The target is lipoprotein LpqH from Mycobacteriaceae.

Target sequence: MAAGAAVTIALLAGCSSPQPPTPPSAGVSINGGNALQTEAVECTQLQWSWTIDIGDTESGAKVNIDGSGQTPTATSVHIHNVGGFSGISSQGNGNADTRVSDQTFTITGTANGIDTDSARPASAQYKIVARC

Starting minibinder sequence: DSEDIKQLIEIIINTLEFMKENNEEDEVIEFVEFVVKTFLNSSRYKELREIIKEVYKEFKKEIKKHDDEEEKRRALRRLAEKALKKLREFLKRQ

Folding the sequences together gives this model.
């Protein structure tokens, strides 16, 4: 009973495929509307600081986070052309609340800027969820 | 309208200062292009539109002059300062 000689053809079929890493992703909501969902997310950490770049030159957001304290703090939020809105939130102009869990950043707040369609000043409530 | 113009100028000023202080010089041209696109066909803000078009023309010219990223970044910072000066002067006339 020499049934084992033909097994060599199947020899490398058992090479396991590594599980692909979960790609980064982000969502940006403006005034409760889902305005951007993308995998174009770049998260950069330098010491205690994080920069989260979302989207591209046409539509996106950039968040700078100071993680040096016990609670991460978004020091700046810049939204460009998302949901017809472009604006910023920084110290003294708008607001930001930051939470982080398992490399997912959730930033919520109010930004002041410009409504693209009307060309008028606007204040927008935003929510950014970014998984690095 | 007069209150809207003042608010728009202040928003643009605040955004340019924000990008300057956060070393986002590379994003300055994108913001200027957004502002141009937003106001290109607006009849409500004729004087502001002309300032923005002049600023945009200068930004395009400076971007083409520099291949080195650091030189480009320094030029964009200088242009942002110039734009801020023009916008602040316009705000005073309002």
């Amino acid at each position: 009973m020499a049934a084992g000689a033909a097994v060599t053809i199947a020899l490398l079929a058992g090479c396991s495929s590594p599980q692909p890493p979960t790609p980064p992703s982000a969502g940006v909501s403006i005034n409760g509307g889902n305005a951007l969902q993308t995998e174009a997310v770049e998260c950069t950490q330098l010491q205690w600081s994080w920069t989260i770049d979302i989207g591209d030159t046409e539509s996106g957001a950039k968040v700078n986070i100071d993680g040096s304290g016990q609670t991460p703090t978004a020091t700046s939020v810049h939204i460009h052309n998302v949901g017809g809105f472009s604006g910023i939130s920084s110290q003294g102009n708008g607001n930001a609340d930051t939470r982080v869990s398992d490399q997912t950043f959730t930033i919520t707040g109010t930004a002041n800027g410009i409504d693209t369609d009307s060309a008028r000043p606007a204040s927008a409530q935003y929510k950014i969820v970014a998984r690095c | 309208d007069s209150e809207d113009i003042k608010q728009l100028i202040e928003i643009i000023i605040n955004t340019l200062e924000f990008m300057k202080e956060n070393n986002e010089e590379d994003e300055v041209i994108e913001f200027v292009e957004f502002v141009v696109k937003t106001f290109l066909n607006s009849s409500r803000y004729k004087e502001l539109r002309e300032i923005i078009k002049e600023v945009y023309k200068e930004f395009k010219k400076e971007i083409k002059k520099h291949d080195d990223e650091e030189e480009k970044r320094r030029a964009l910072r200088r242009l942002a300062e110039k734009a801020l000066k023009k916008l602040r002067e316009f705000l005073k006339r309002q």

All structures and binding outcomes here are computed predictions, not measurements.

## Q7I and Y45W

Carrying Q7I and Y45W, the binder is predicted to bind far worse than the starting sequence, which remains the working design. Originally, Q7 in helix 1 rests against target P121, and loop residue Y45 against target A119. The variant cannot be placed reliably, so contacts do not explain the loss.

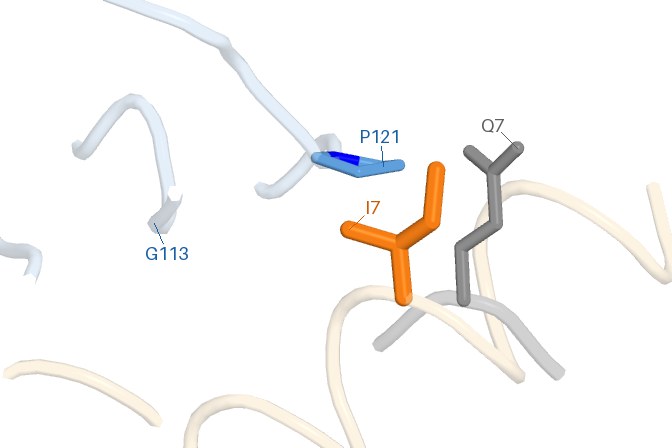
Q7I laid onto the earlier pose near target G113 and P121, with the old side chain gray, the new one orange and target residues blue. The close-ups each come from a single predicted structure, whose polar contacts are dashed; the discussion ignores those that don't recur across predictions.

## T15S

T15S likely makes a poorer binder than the working design. In helix 1, both threonine and serine only graze target I88, and binder E24 gains a salt bridge to target K62. Neither observation explains the decline.

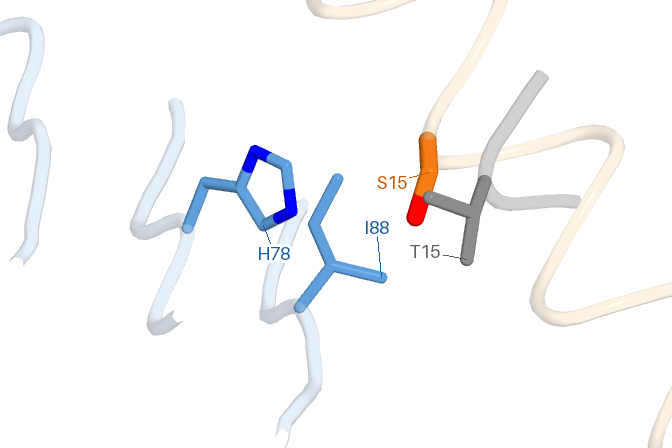
T15S beside target H78 and I88.

## N14Y and R44D

With N14Y and R44D, predicted binding deteriorates sharply. N14 in helix 1 skims target I88 and N93, while loop residue R44 sits near the like-charged target R120. Aspartate might be expected to relieve that repulsion, but there is no dependable pose in which to check.

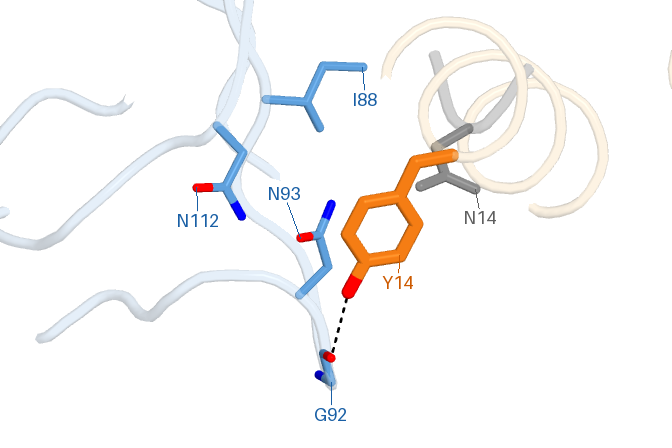
N14Y with target I88, G92, N93 and N112.

## I11V, T38V and R44M

The predicted affinity of the I11V, T38V and R44M variant comes out behind the working design. Beforehand, I11 in helix 1 nestles against target G113, I114 and P121, T38 in helix 2 meets target T116 and A119, and R44 touches target R120. Shortening I11 may loosen the packing, though the new placement is uncertain.

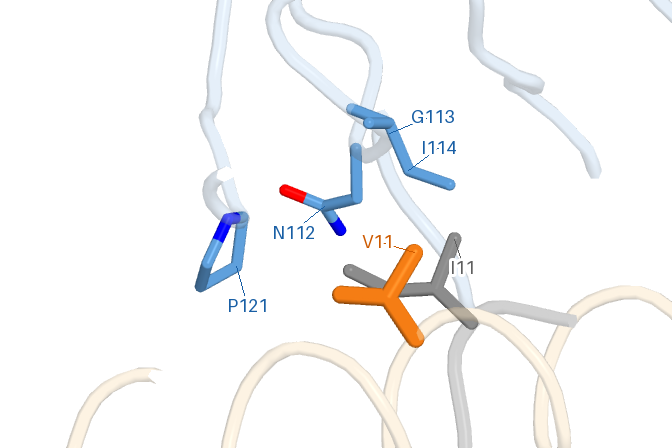
I11V with target N112, G113, I114 and P121.

## L8M and N22E

Together, L8M and N22E are predicted to destabilize the complex. In helix 1, methionine keeps leucine's contacts with target I114 and P121 and adds R120. Loop position 22 shifts its faint contact from target S76 to N64. These contacts offer no clear cause.

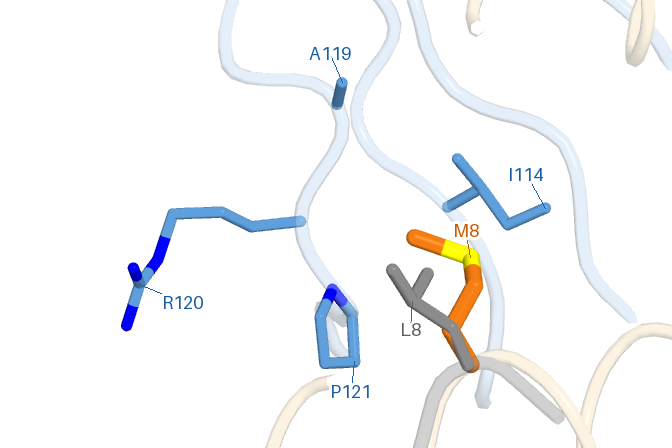
L8M among target I114, A119, R120 and P121.

## E24D and F34E

Carrying E24D and F34E, the binder is expected to bind worse than the working design, still the starting sequence. There, loop residue E24 lies against target K62, and F34 in helix 2 covers target S86, I114 and T116. Without a trustworthy pose for the variant, the cause stays open.

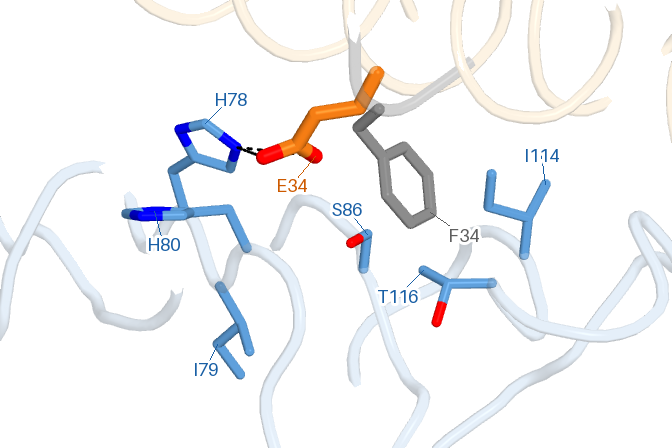
F34E near target H78, H80, S86, I114 and T116.

## F34D

F34D likely makes a better binder and enters the working design. Aspartate gives up the ring's contacts with target I114 and T116, keeps S86, meets H80 and hydrogen bonds to H78. Binder E24 also gains hydrogen bonds to target T75 and S76. A short carboxylate seems to suit these histidines; glutamate came with another substitution, so the two acids cannot be compared cleanly.

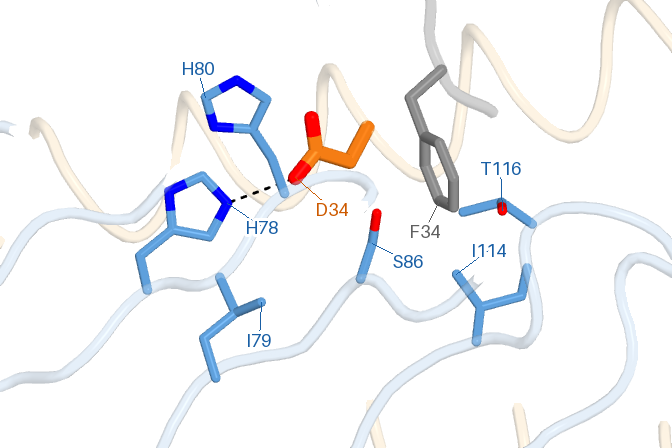
F34D near target H78, H80, S86, I114 and T116.

## N14L and T15E

With N14L and T15E, modelled binding falls far below the working design. L14 settles against target N93, while E15 keeps threonine's contact with target I88 and adds a hydrogen bond to H78. Binder D34 loses its own bond to that histidine, suggesting that the acids compete.

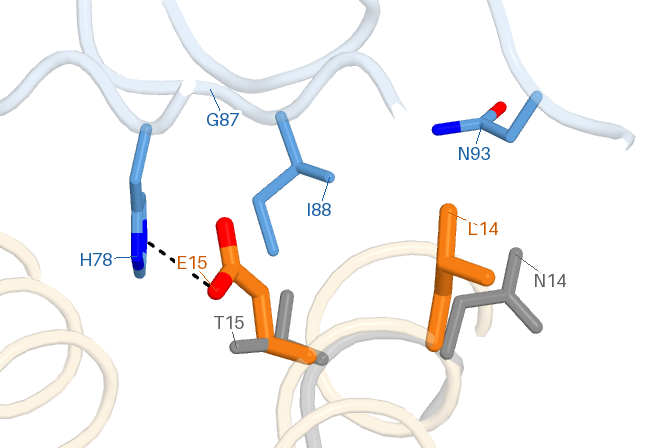
T15E and N14L near target H78, I88 and N93, with the old binder laid onto the new pose.

## Q7K and F18I

The computed affinity of the Q7K and F18I variant comes out ahead, and both substitutions are kept. K7 touches target P121 as glutamine did. Further along helix 1, I18 retains phenylalanine's contact with target S90 and trades Q91 for N93. A smaller hydrophobic group may fit this target loop better, but either substitution could be responsible.

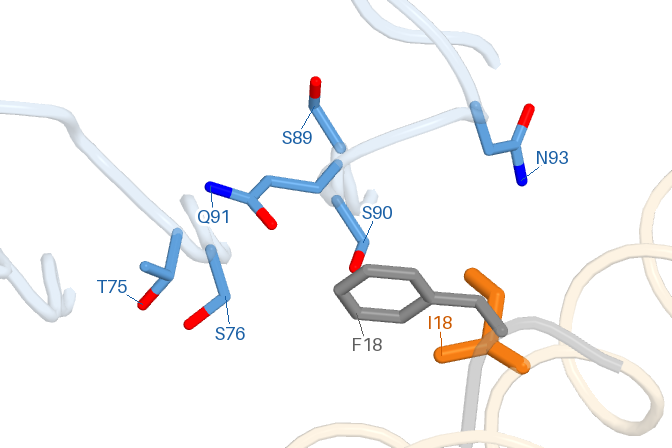
F18I beside target S76, S90, Q91 and N93.

## T38V and N41R

T38V with N41R is predicted to stabilize the complex, and both join the working design. In helix 2, valine preserves threonine's contacts with target I114, T116 and A119. R41 hydrogen bonds to the backbone of target T116, whereas asparagine had no lasting contact. A less polar position 38 and arginine's reach could each help.

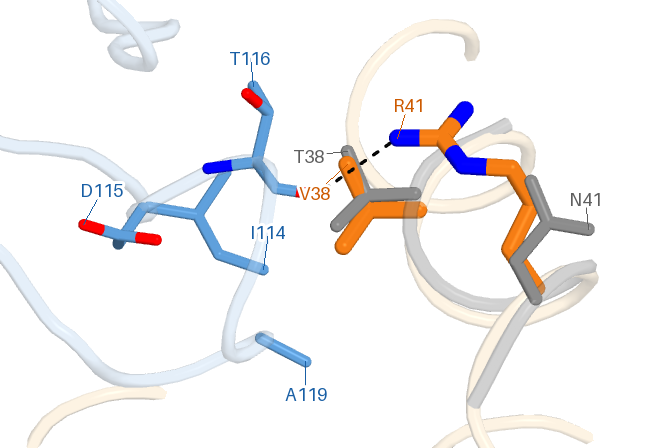
T38V and N41R with target I114, D115, T116 and A119.

## E24T and R41D

Carrying E24T and R41D, the binder is predicted to bind worse than the working design. T24 still touches target S76 but lacks glutamate's hydrogen bond to target N64, and D41 loses arginine's bond to the target T116 backbone. Both replacements may simply be too short.

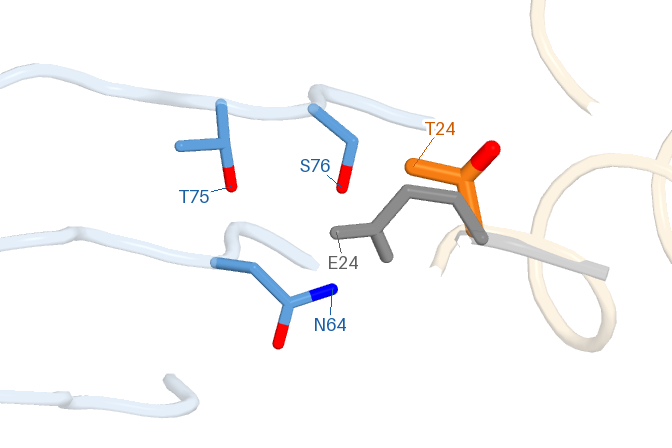
E24T beside target N64, T75 and S76.

## E24P, E27W and R44Q

E24P, E27W and R44Q likely make a much poorer binder. P24 and Q44 have no stable target contact. In helix 2, W27 lies across target K62, H78 and I88, giving up glutamate's salt bridge to K62. Positions 24 and 27 both lose hydrogen bonds to target N64, and binder Y45 leaves target A119. The added packing apparently cannot offset these losses.

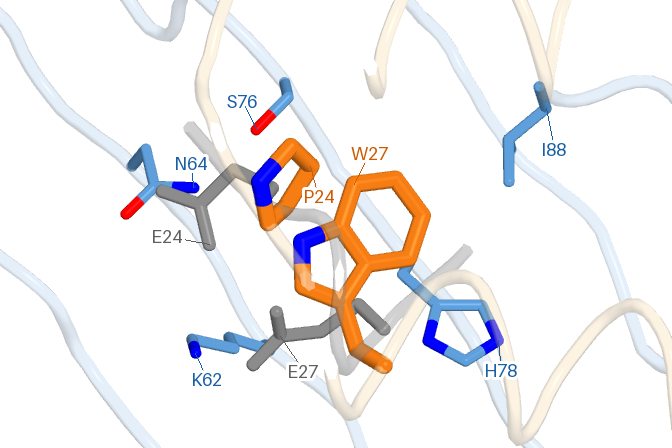
E27W and E24P near target K62, N64, H78 and I88, with the old binder laid onto the new pose.

## T15S in a new background

With T15S, predicted binding holds about steady, and the working design keeps threonine. Removing the methyl group thins the contact with target I88, but binder I18 now reaches that residue, perhaps compensating. Since T15S hurt the starting design, its effect appears to depend on context.

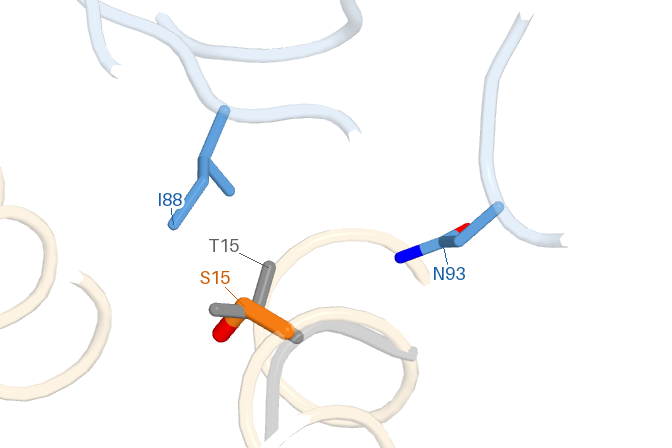
T15S beside target I88 and N93.

## D4W, E24Y and D34Y

The expected affinity of the D4W, E24Y and D34Y variant comes out far behind. In the working design, D4 in helix 1 forms a salt bridge with target R120, while E24 and D34 hydrogen bond to target N64 and H78, respectively. Bulky aromatics plausibly disrupt these pairings, although no reliable pose emerges.

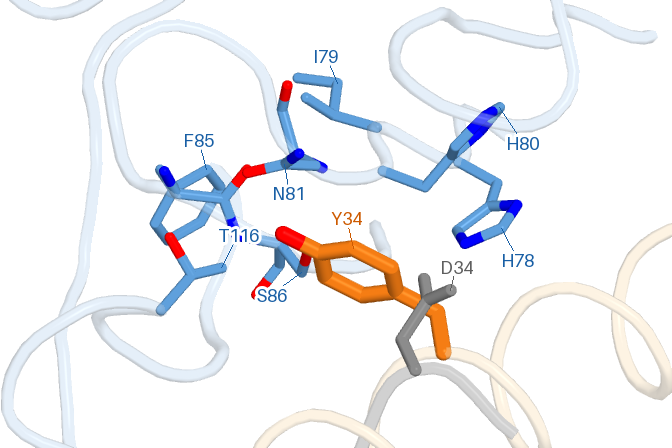
D34Y laid onto the earlier pose near target H78, H80, S86 and T116.

## T15S, E24K and E27V

Together, T15S, E24K and E27V stabilize the modelled complex, and all are carried forward. S15 only brushes target I88 and N93. K24 drops the hydrogen bond to target N64 and lies along T75 and S76. V27 exchanges polar bonds with target K62 and N64 for packing against H78 and I88.

Binder D26 takes over the salt bridge to target K62, and binder E21 gains a hydrogen bond to target S90. The benefit may come from adding packing while keeping that lysine paired.

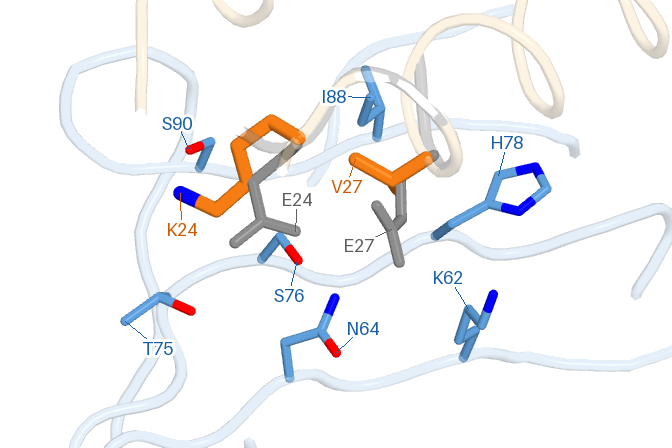
E27V and E24K with target K62, T75, S76, H78 and I88.

## I18S, V28A and V38I

Carrying I18S, V28A and V38I, the binder is predicted to bind worse than the working design. S18 hydrogen bonds to target S90 but sheds isoleucine's packing against I88, S90 and N93. In helix 2, A28 loses a marginal contact with target I88, and I38 keeps valine's partners. Lost packing at position 18 is a plausible cause, though not an isolated one.

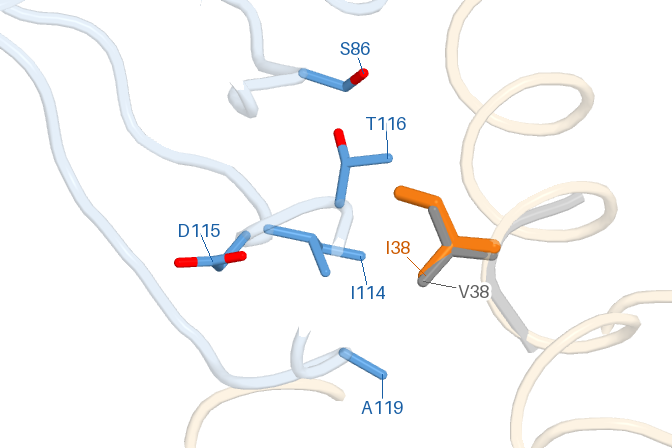
V38I among target S86, I114, T116 and A119.

## M19L and I51L

M19L and I51L likely make a poorer binder. Neither position, in helices 1 and 3 respectively, consistently touches the target before or after. Binder E21 loses its hydrogen bond to target S90, and binder K24 leaves target S76, hinting at an indirect effect through helix packing.

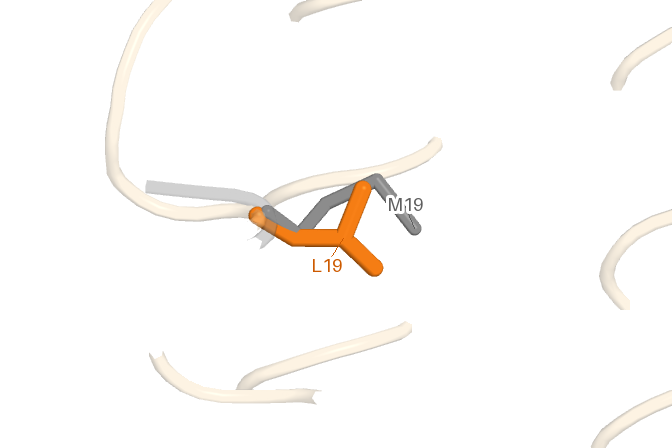
M19L, with no target residue close enough to draw.

## V38Q

V38Q is predicted to destabilize the complex, so valine stays. Glutamine retains contact with target I114, T116 and A119 and adds a hydrogen bond to the T116 backbone. However, binder L8 and F39 leave target I114, and binder D26 loses its salt bridge to target K62. Accommodating the longer polar side chain may cost more than its bond returns.

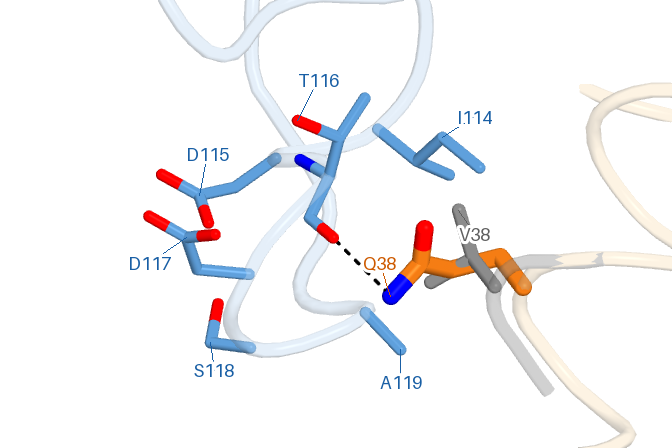
V38Q beside target I114, T116 and A119.

## What the predictions favor

The best design carries Q7K, T15S, F18I, E24K, E27V, F34D, T38V and N41R. It is predicted to bind far better than the start, with a confidently modelled interface.

Final sequence: DSEDIKKLIEIIINSLEIMKENNKEDVVIEFVEDVVKVFLRSSRYKELREIIKEVYKEFKKEIKKHDDEEEKRRALRRLAEKALKKLREFLKRQ

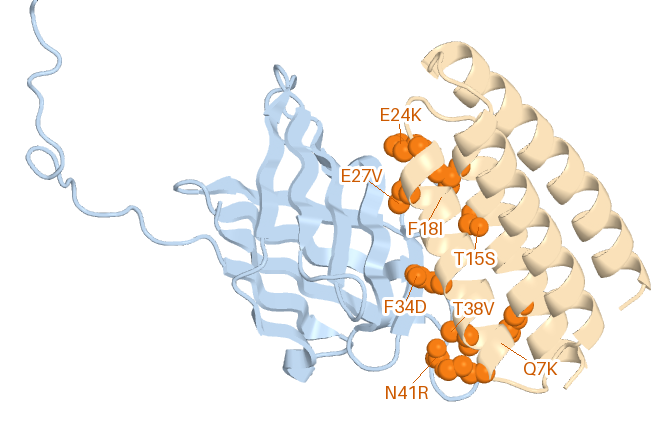
The final complex, with the target pale blue, the binder pale orange and side chains that differ from the start as orange spheres.

The predictions favor hydrophobic packing from helices 1 and 2. Binder L8, I11, V38 and F39 cover the target loop around G113, I114, A119 and P121. Compact I18 and V27 join aromatic F31 around target I88, although F31 itself is never varied.

Polar pairings complete the interface. The best-isolated gain is aspartate at binder position 34, facing target H78 and H80. Binder D4 pairs with target R120, binder D26 and E30 with target K62, and the long R41 reaches the target T116 backbone.

The predictions disfavor glutamine at binder position 38. More tentatively, since these substitutions come in groups, they argue against acids at 15 or 41, shrinking I11 or I18, and aromatics at 4, 24 or 27. A new hydrogen bond seems a poor trade when it displaces established packing or polar pairs.